# Recognizing a methionine loop on a bacterial cytoplasmic protein

A methionine, flexible and nonpolar, lies in a surface loop of the target, a bacterial cytoplasmic protein. Beside it are a phenylalanine and a second methionine, with acidic residues around the rim. A 78-residue helical minibinder addresses this site. The structures and binding effects described here, however plausible, are computed predictions and not measurements.

Target sequence: MEKKVALFAFNGDPMCFVHVLLNALDMQTRGYNVKLVIEGSATRLIKTLAEPGAMFGELYQKVKQAGLIDAVCQACSAKMGTLQDAEAQGLPLNREMSGHPSMGHYRDEGYEIITF

Starting binder sequence: SEHFRQGESVGVRELLAASPGQVEAYLAWVRRVFADDPFRLRQFLYMMRYALRRRAGESPEFRRLLRETERALREADQ

This is the structural model for those sequences.
């Protein structure tokens, strides 16, 4: 049976977020169906990790290239001033639950939820 | 987290593997990104100082970067 995990990253501390990125890639190599959802103050990192010379920037690009980012909170991105960065990067902005991604949607689709 | 049990964070491991040019770019990035967040600025600068103290013997470039990091810490503490 395929293991399905949705990783919800709320914390905007890059030292916390780097663990989310590492686990997303590790779980993918183990054959998991992995979806990363970027929420809360973590939506600020869409800008800062994409900048030239960013610490962990190559890791962030690797996660994007693997197609693991399934949703970016539109309301949170607007609040953090990173909405345009998410659009420029072609990231999947999501607003389905009052401007936010829905954990319930992922549960309905059989995903286990892990929050950071 | 796992890295605290071993005495090295993920960030320290990144810095220990980086070239001098990469470390220089990271320092500029840290100072720019966390200019308005003194807690995180100091957190990253302490991490950088820790790693650079271990690399200073490898090259003059790492020694210079250590001095720059230490200067940035003094400025952040003022």
């Amino acid at each position: 049976m395929e293991k399905k995990v949705a990783l919800f990253a709320f914390n905007g501390d890059p030292m916390c977020f780097v663990h989310v990125l590492l686990n997303a890639l590790d779980m993918q190599t183990r054959g998991y169906n992995v979806k990363l959802v970027i929420e809360g103050s973590a939506t600020r990192l869409i800008k800062t990790l994409a900048e030239p010379g960013a610490m962990f920037g190559e890791l962030y690009q690797k996660v994007k290239q693997a197609g693991l980012i399934d949703a970016v909170c539109q309301a949170c991105s607007a609040k953090m001033g990173t909405l345009q960065d998410a659009e420029a990067q072609g990231l999947p902005l999501n607003r389905e639950m009052s401007g936010h991604p829905s954990m319930g949607h992922y549960r309905d689709e059989g995903y286990e939820i892990i929050t950071f | 987290s796992e890295h605290f049990r071993q005495g090295e964070s993920v960030g320290v491991r990144e810095l220990l593997a980086a070239s001098p040019g990469q470390v220089e770019a990271y320092l500029a990035w840290v100072r720019r990104v966390f200019a308005d967040d003194p807690f995180r600025l100091r957190q990253f600068l302490y991490m950088m100082r820790y790693a650079l103290r271990r690399r200073a013997g490898e090259s003059p470039e790492f020694r210079r970067l250590l001095r720059e990091t230490e200067r940035a810490l003094r400025e952040a503490d003022q």

Initially, binder Leu15, Tyr26, Trp29, Phe44 and Met47 surround the loop methionine, target Met55. Binder Val10 rests on target Val18 and Leu22, while binder Arg32 and Arg40 meet target Glu51 and Asp13, respectively. Mutations always refer to the binder. Each variant is built on and compared with the reference, the best design so far.

## The Met55 loop and its flanks

My read on p.Tyr26Arg/p.Phe34Met is a large loss in predicted affinity. In the reference, Tyr26 lies against target Ala54 and Met55, and Phe34 against target Pro14. The variant has no reliably modelled binding mode. Two rigid rings give way to flexible chains, and either exchange could loosen the fit.

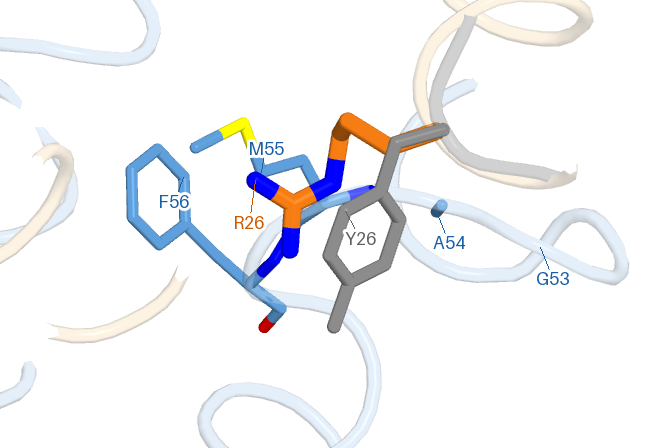
Mutation p.Tyr26Arg overlaid on the reference pose near target Ala54 and Met55, with the old side chain gray, the new one orange and target residues blue. The close-ups each come from a single predicted structure, whose polar contacts are dashed; the text follows the consensus of the predictions, so the two can differ.

With p.Ser9Ala/p.Ala25Val, predicted affinity falls sharply. Ser9 only grazes target Met15, as Ala25 does target Gly53, so the old contacts hardly explain why the complex becomes uncertain. Valine branches close to the backbone and suits a helix less well than alanine, which may contribute.

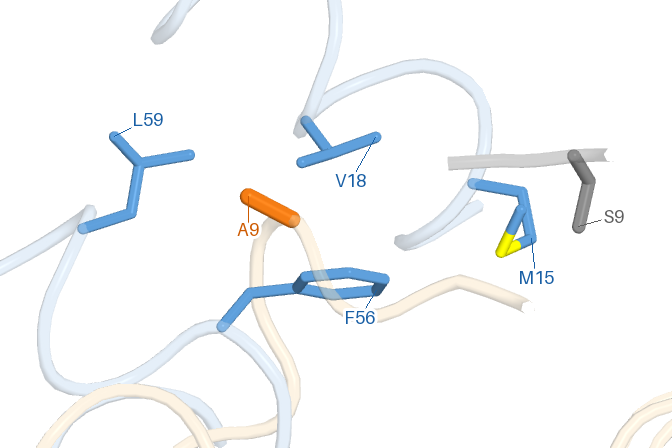
Mutation p.Ser9Ala overlaid on the reference pose near target Met15 and Val18.

I'd call p.Gln43Met/p.Phe44Lys a heavy loser for predicted binding. Gln43 merely brushes target Asp13, but Phe44 covers target Pro14, Met15 and Met55. No dependable pose emerges, plausibly because lysine brings a charge into a nonpolar patch that cannot compensate for its lost water.

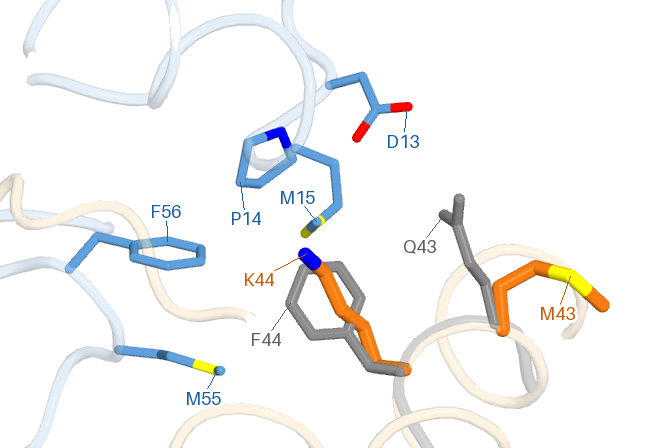
Mutations p.Gln43Met/p.Phe44Lys overlaid on the reference pose near target Asp13, Met15 and Met55.

For p.Tyr26Pro/p.Arg40Met, the predicted result is much weaker binding, with no settled placement on the target. Proline removes the ring beside target Ala54 and Met55 and cannot donate a backbone hydrogen bond within helix 2. Methionine meanwhile removes the positive charge next to target Asp13. Either could be responsible.

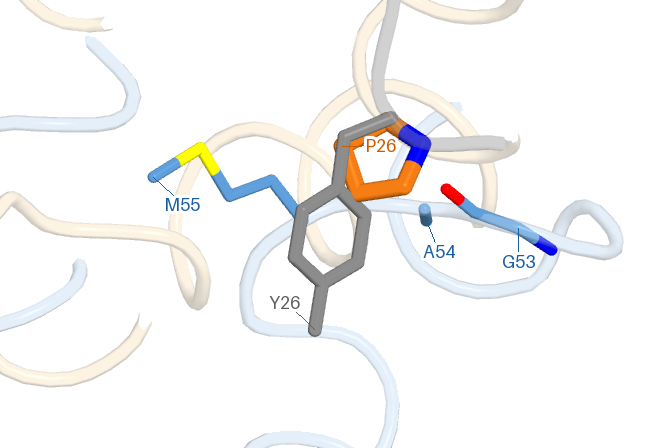
Mutation p.Tyr26Pro overlaid on the reference pose near target Gly53, Ala54 and Met55.

With p.Ser1Met/p.Arg40Ile, computed affinity drops steeply, and the binding mode is unresolved. Ser1 has no lasting target contact, so suspicion falls on position 40, although the mutations are not separated. A short hydrocarbon branch is a poor substitute for arginine beside the carboxylate of target Asp13.

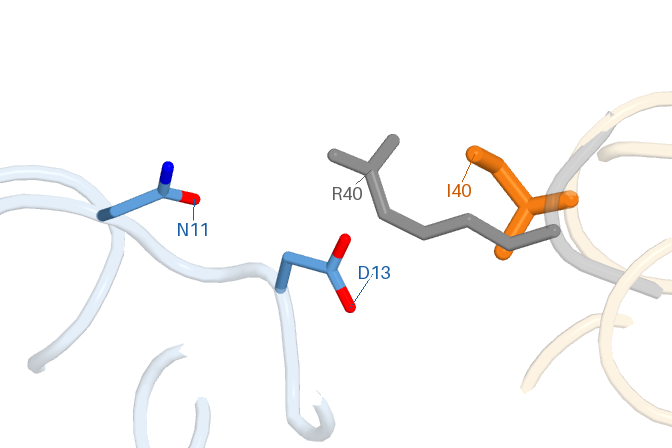
Mutation p.Arg40Ile overlaid on the reference pose near target Asn11 and Asp13.

## Helix 2 along Thr48 and Glu51 of the target

I'd count p.Ala25Ile/p.Val33Ser as a major setback for predicted binding, and no trustworthy complex forms. Val33 rests on target Thr48 in the reference, and serine offers less nonpolar surface there. Isoleucine, like valine earlier, adds branched bulk at position 25, where there may be little room near target Gly53.

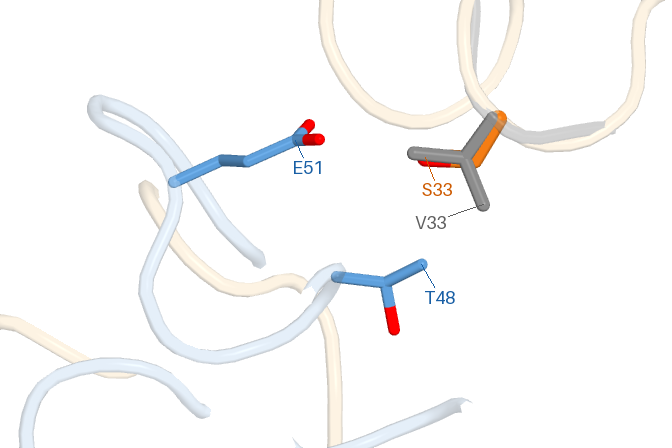
Mutation p.Val33Ser overlaid on the reference pose near target Thr48 and Glu51.

My reading of p.Trp29His/p.Gln43Asn is a large predicted loss, with the docking left uncertain. Trp29 hydrogen-bonds to the backbone of target Thr48 and spreads across that residue, Gly53, Ala54 and Met55. Histidine can also donate a hydrogen bond, but its smaller ring probably cannot span this surface. Shortening Gln43, at the fringe, seems the lesser disturbance.

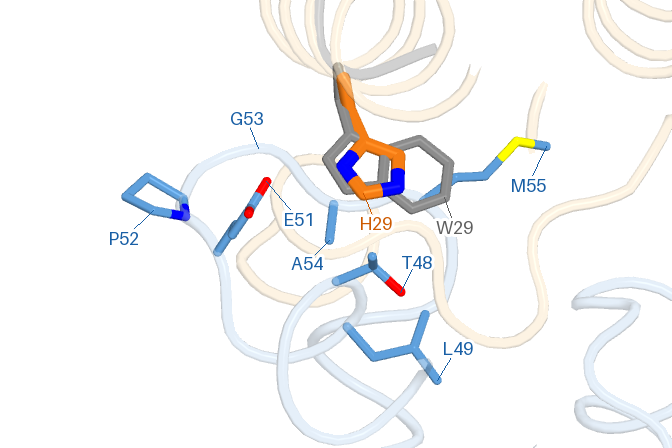
Mutation p.Trp29His overlaid on the reference pose near target Thr48, Gly53 and Met55.

With p.Gln22Ala/p.Arg32Lys, modelled affinity falls a long way, and no pose is secure. Gln22 makes no persistent target contact, whereas Arg32 forms a salt bridge with target Glu51. Lysine keeps the charge, so arginine's reach and forked hydrogen bonding may matter, though an effect of Ala22 on the fold cannot be excluded.

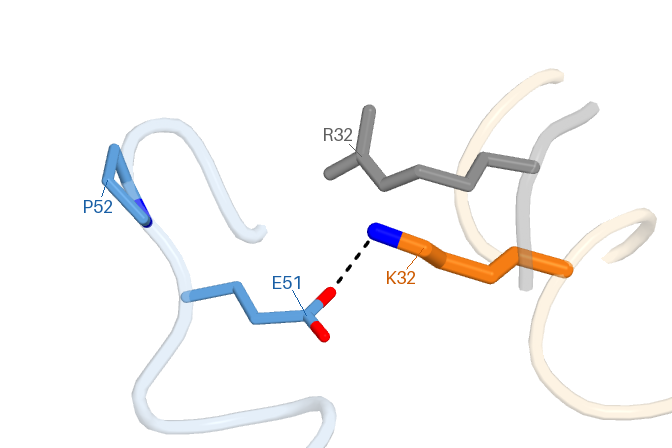
Mutation p.Arg32Lys beside target Glu51 and Pro52.

## The nonpolar face around Met15 and Phe56 of the target

I'd call p.Arg5Asn/p.Gly7Ala a winner for predicted binding, and it becomes the reference. Neither original residue holds a steady contact. Now Asn5 touches target His19, and Ala7 nestles against target Met15, Val18 and His19. Alanine plausibly fills a small gap while steadying helix 1, though the two mutations share the credit. Elsewhere, binder Glu14 gains a hydrogen bond to the backbone of target Phe56, binder Phe44 reaches that same residue, and binder Gln43 meets target Met15.

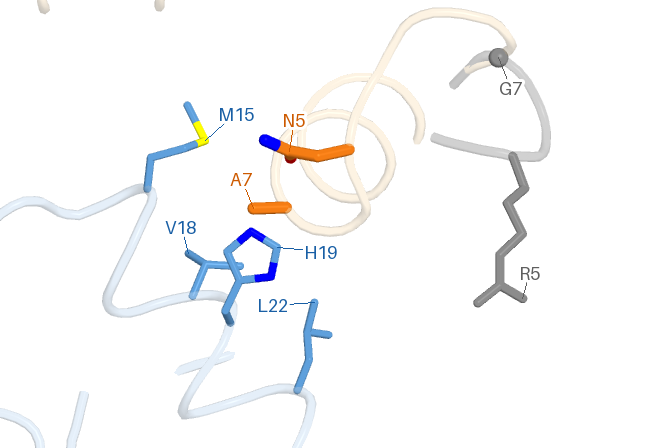
Mutations p.Arg5Asn/p.Gly7Ala near target Met15, Val18 and His19, with the old binder overlaid on the new pose.

My read on p.Phe44Glu/p.Met47Asp is a collapse in computed affinity. In the new reference, Phe44 bridges target Met15, Met55 and Phe56, while Met47 just skims Met55. Two carboxylates would be costly to bury against these hydrophobic groups, which may explain the lack of a credible pose.

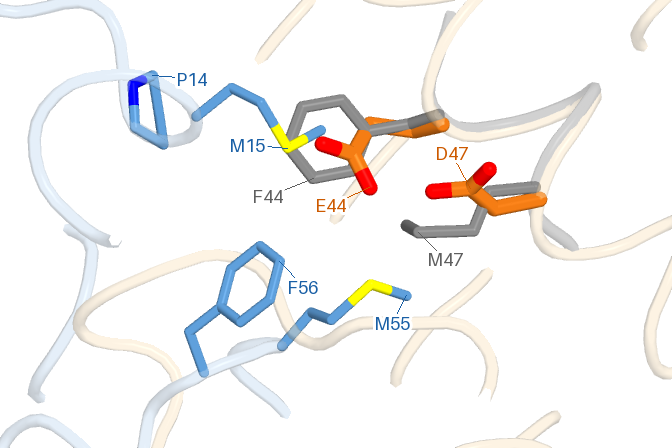
Mutations p.Phe44Glu/p.Met47Asp overlaid on the reference pose near target Met15, Met55 and Phe56.

With p.Leu15Phe/p.Ala25Val, expected affinity falls markedly, and the binder finds no definite seat. Leu15 leans on target Met55, where a larger ring may not fit. However, every variant so far that enlarges Ala25 has fared very poorly, so phenylalanine cannot be singled out.

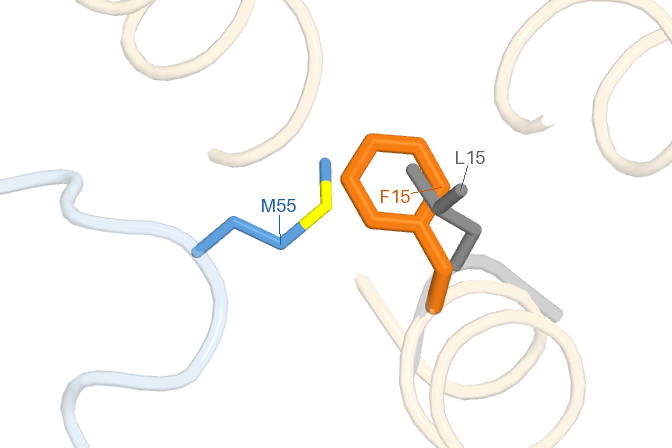
Mutation p.Leu15Phe overlaid on the reference pose beside target Met55.

I'd rate p.Val10Gly/p.Arg40Gln a substantial loser for predicted binding, without a reliable complex. Val10 fits against target Leu22 and Phe56, and glycine both removes that side chain and makes helix 1 more flexible. Arg40 now forms a salt bridge with target Asp13, which neutral glutamine cannot reproduce.

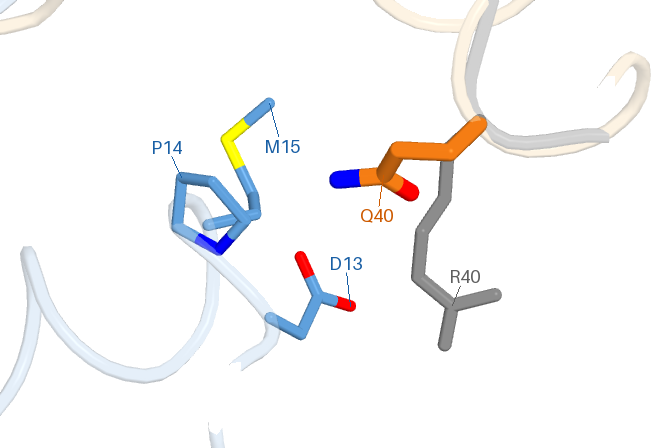
Mutation p.Arg40Gln overlaid on the reference pose near target Asp13, Pro14 and Met15.

For p.Arg32Gln/p.Phe44Leu, the prediction is a large loss in affinity and an ill-defined pose. Glutamine gives up the charge that pairs with target Glu51. Leucine stays hydrophobic but lacks the broad aromatic face that suits target Met15, Met55 and Phe56. Their separate costs are unknown.

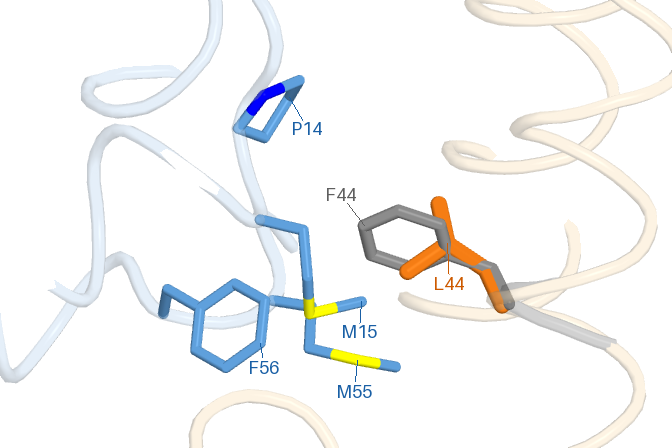
Mutation p.Phe44Leu overlaid on the reference pose near target Met15, Met55 and Phe56.

## The acidic rim and the packing beside it

With p.Tyr26Lys/p.Met48Phe, predicted affinity rises, and both mutations join Asn5 and Ala7 in the reference. Lys26 preserves tyrosine's contacts with target Gly53 and Met55, and adds a hydrogen bond to the backbone of target Ala54 and a salt bridge with target Glu58. Its hydrocarbon stem and charged tip appear well matched to this boundary. Phe48 touches target Met55, as Met48 did, and may contribute too. Binder Trp29 gains a hydrogen bond to target Glu51 and binder Arg40 reaches target Met15, while binder Val33 leaves target Thr48.

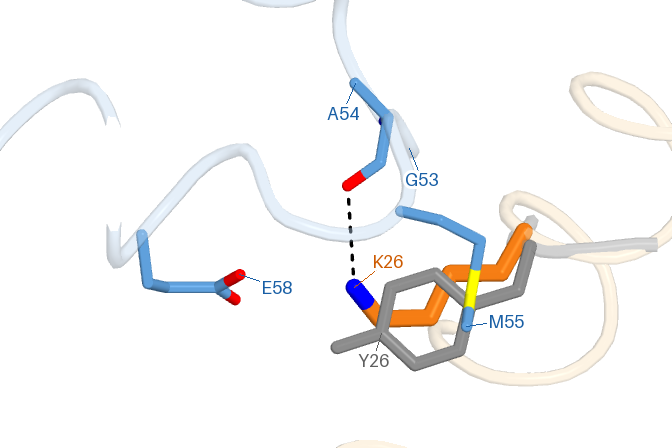
Mutation p.Tyr26Lys near target Ala54, Met55 and Glu58.

I'd call p.Ala7Ser/p.Lys26Arg a loser for predicted binding. Ser7 lets go of target Met15, Val18 and His19, perhaps because a hydroxyl suits that niche less well than a methyl. Arg26 retains target Met55 but loses the contacts with Gly53, Ala54 and Glu58, suggesting that charge needs the appropriate geometry. Binder Glu14 also loses its hydrogen bond to target Phe56, and scattered new packing does not make up the difference.

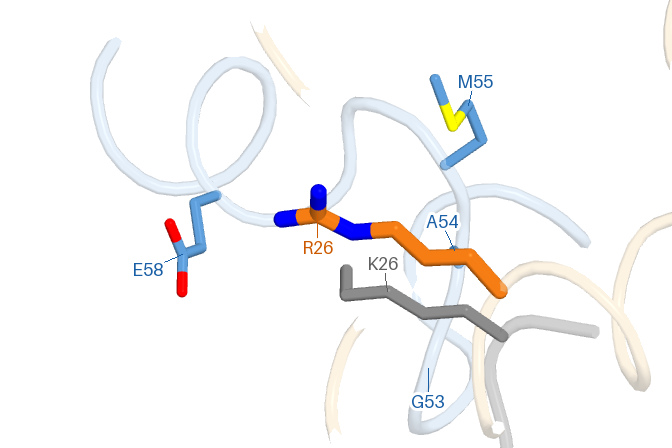
Mutation p.Lys26Arg near target Ala54, Met55 and Glu58.

My read on p.Arg40His/p.Phe44His is a loss in modelled affinity. His40 hydrogen-bonds to target Asp13, but the salt bridge and the contact with target Met15 disappear. His44 keeps Met15 while releasing target Met55 and Phe56. The smaller, more polar rings seem to do only part of each job.

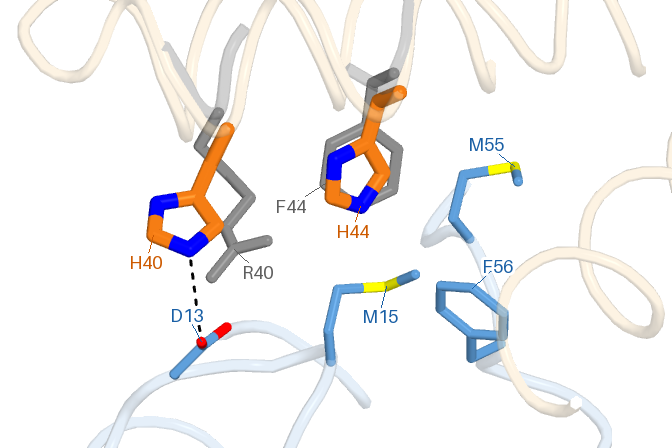
Mutations p.Arg40His/p.Phe44His near target Asp13, Met15, Met55 and Phe56.

## Helix 1 and the loop that follows

With p.Val10Trp/p.Gly11Phe, computed affinity falls heavily. Trp10 keeps target Leu22 and trades Phe56 for Leu59, while Phe11 presses on target Met55 and Phe56, which glycine scarcely reached. Helix 2 gains contacts with target Met55, but binder Ala7 and Glu8 leave target Met15, and binder Glu14 loses its hydrogen bond to target Phe56. The added bulk probably pushes helix 1 out of its seat.

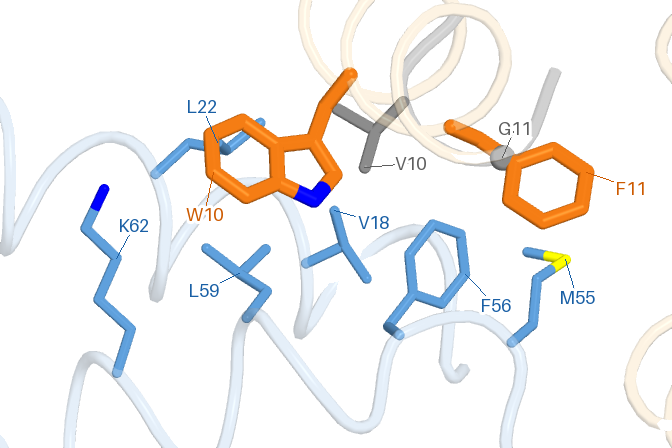
Mutations p.Val10Trp/p.Gly11Phe near target Leu22, Met55, Phe56 and Leu59.

I'd judge p.Ala7Val/p.Arg32Tyr a severe loser for predicted binding, with no convincing pose. Valine may overfill the niche that Ala7 occupies among target Met15, Val18 and His19. Tyrosine cannot replace the salt bridge to target Glu51, so there are two plausible causes.

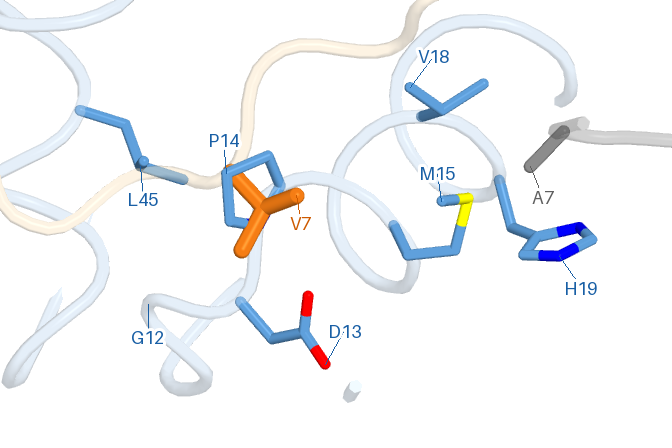
Mutation p.Ala7Val overlaid on the reference pose near target Met15, Val18 and His19.

My read on p.Ala18Ser/p.Ser19Thr is no real difference in predicted affinity, and the reference stands. Both positions lie in a binder loop with no stable target contact before or after. Binder Ala7 slips from target Met15, apparently at little cost.

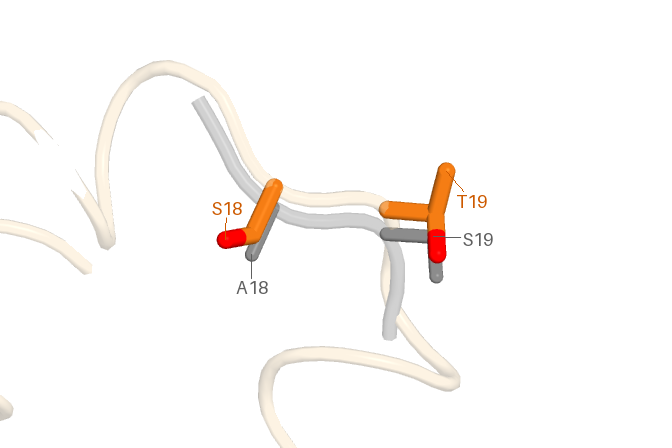
Mutations p.Ala18Ser/p.Ser19Thr, with no target residue close enough to be drawn.

## What the site asks of a binder

The best design carries p.Arg5Asn/p.Gly7Ala/p.Tyr26Lys/p.Met48Phe. It has a confidently modelled interface and is predicted to bind far better than the starting design.

Final binder sequence: SEHFNQAESVGVRELLAASPGQVEAKLAWVRRVFADDPFRLRQFLYMFRYALRRRAGESPEFRRLLRETERALREADQ

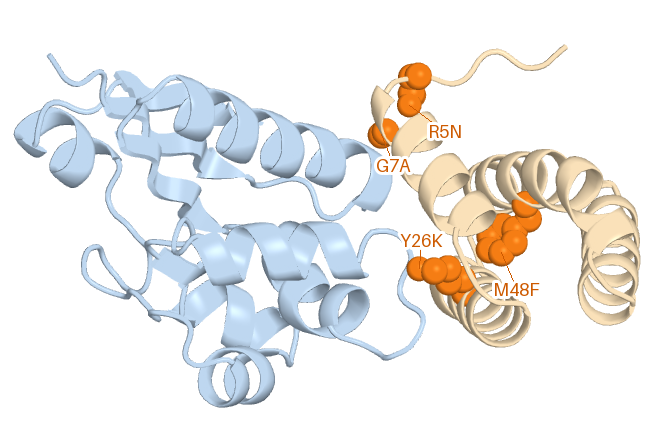
The whole final complex, with the target pale blue, the binder pale orange and the side chains that differ from the start as orange spheres.

The predictions favor a nonpolar enclosure for target Met55, built from binder Leu15, Trp29, Phe44 and Phe48. Position 29 appears to need a broad ring that donates a hydrogen bond, and position 44 a nonpolar aromatic that also reaches target Met15 and Phe56. Binder Phe34 covers target Pro14. Helix 1 fits best with compact residues: Ala7 against target Met15, Val18 and His19, Val10 against target Leu22 and Phe56, and Gly11 leaving room nearby. Binder Glu14 adds a hydrogen bond to the backbone of target Phe56, despite lying near the like charge of target Glu58.

At the rim, the predictions favor three specific charge pairs: binder Lys26 with target Glu58, binder Arg32 with target Glu51, and binder Arg40 with target Asp13. Because every variant changes two positions, these preferences remain inferences. On that evidence, avoid charged or smaller residues at position 44, neutral residues at 32 and 40, lysine–arginine swaps at 26 and 32, branched residues at 7 and 25, and large rings together at 10 and 11.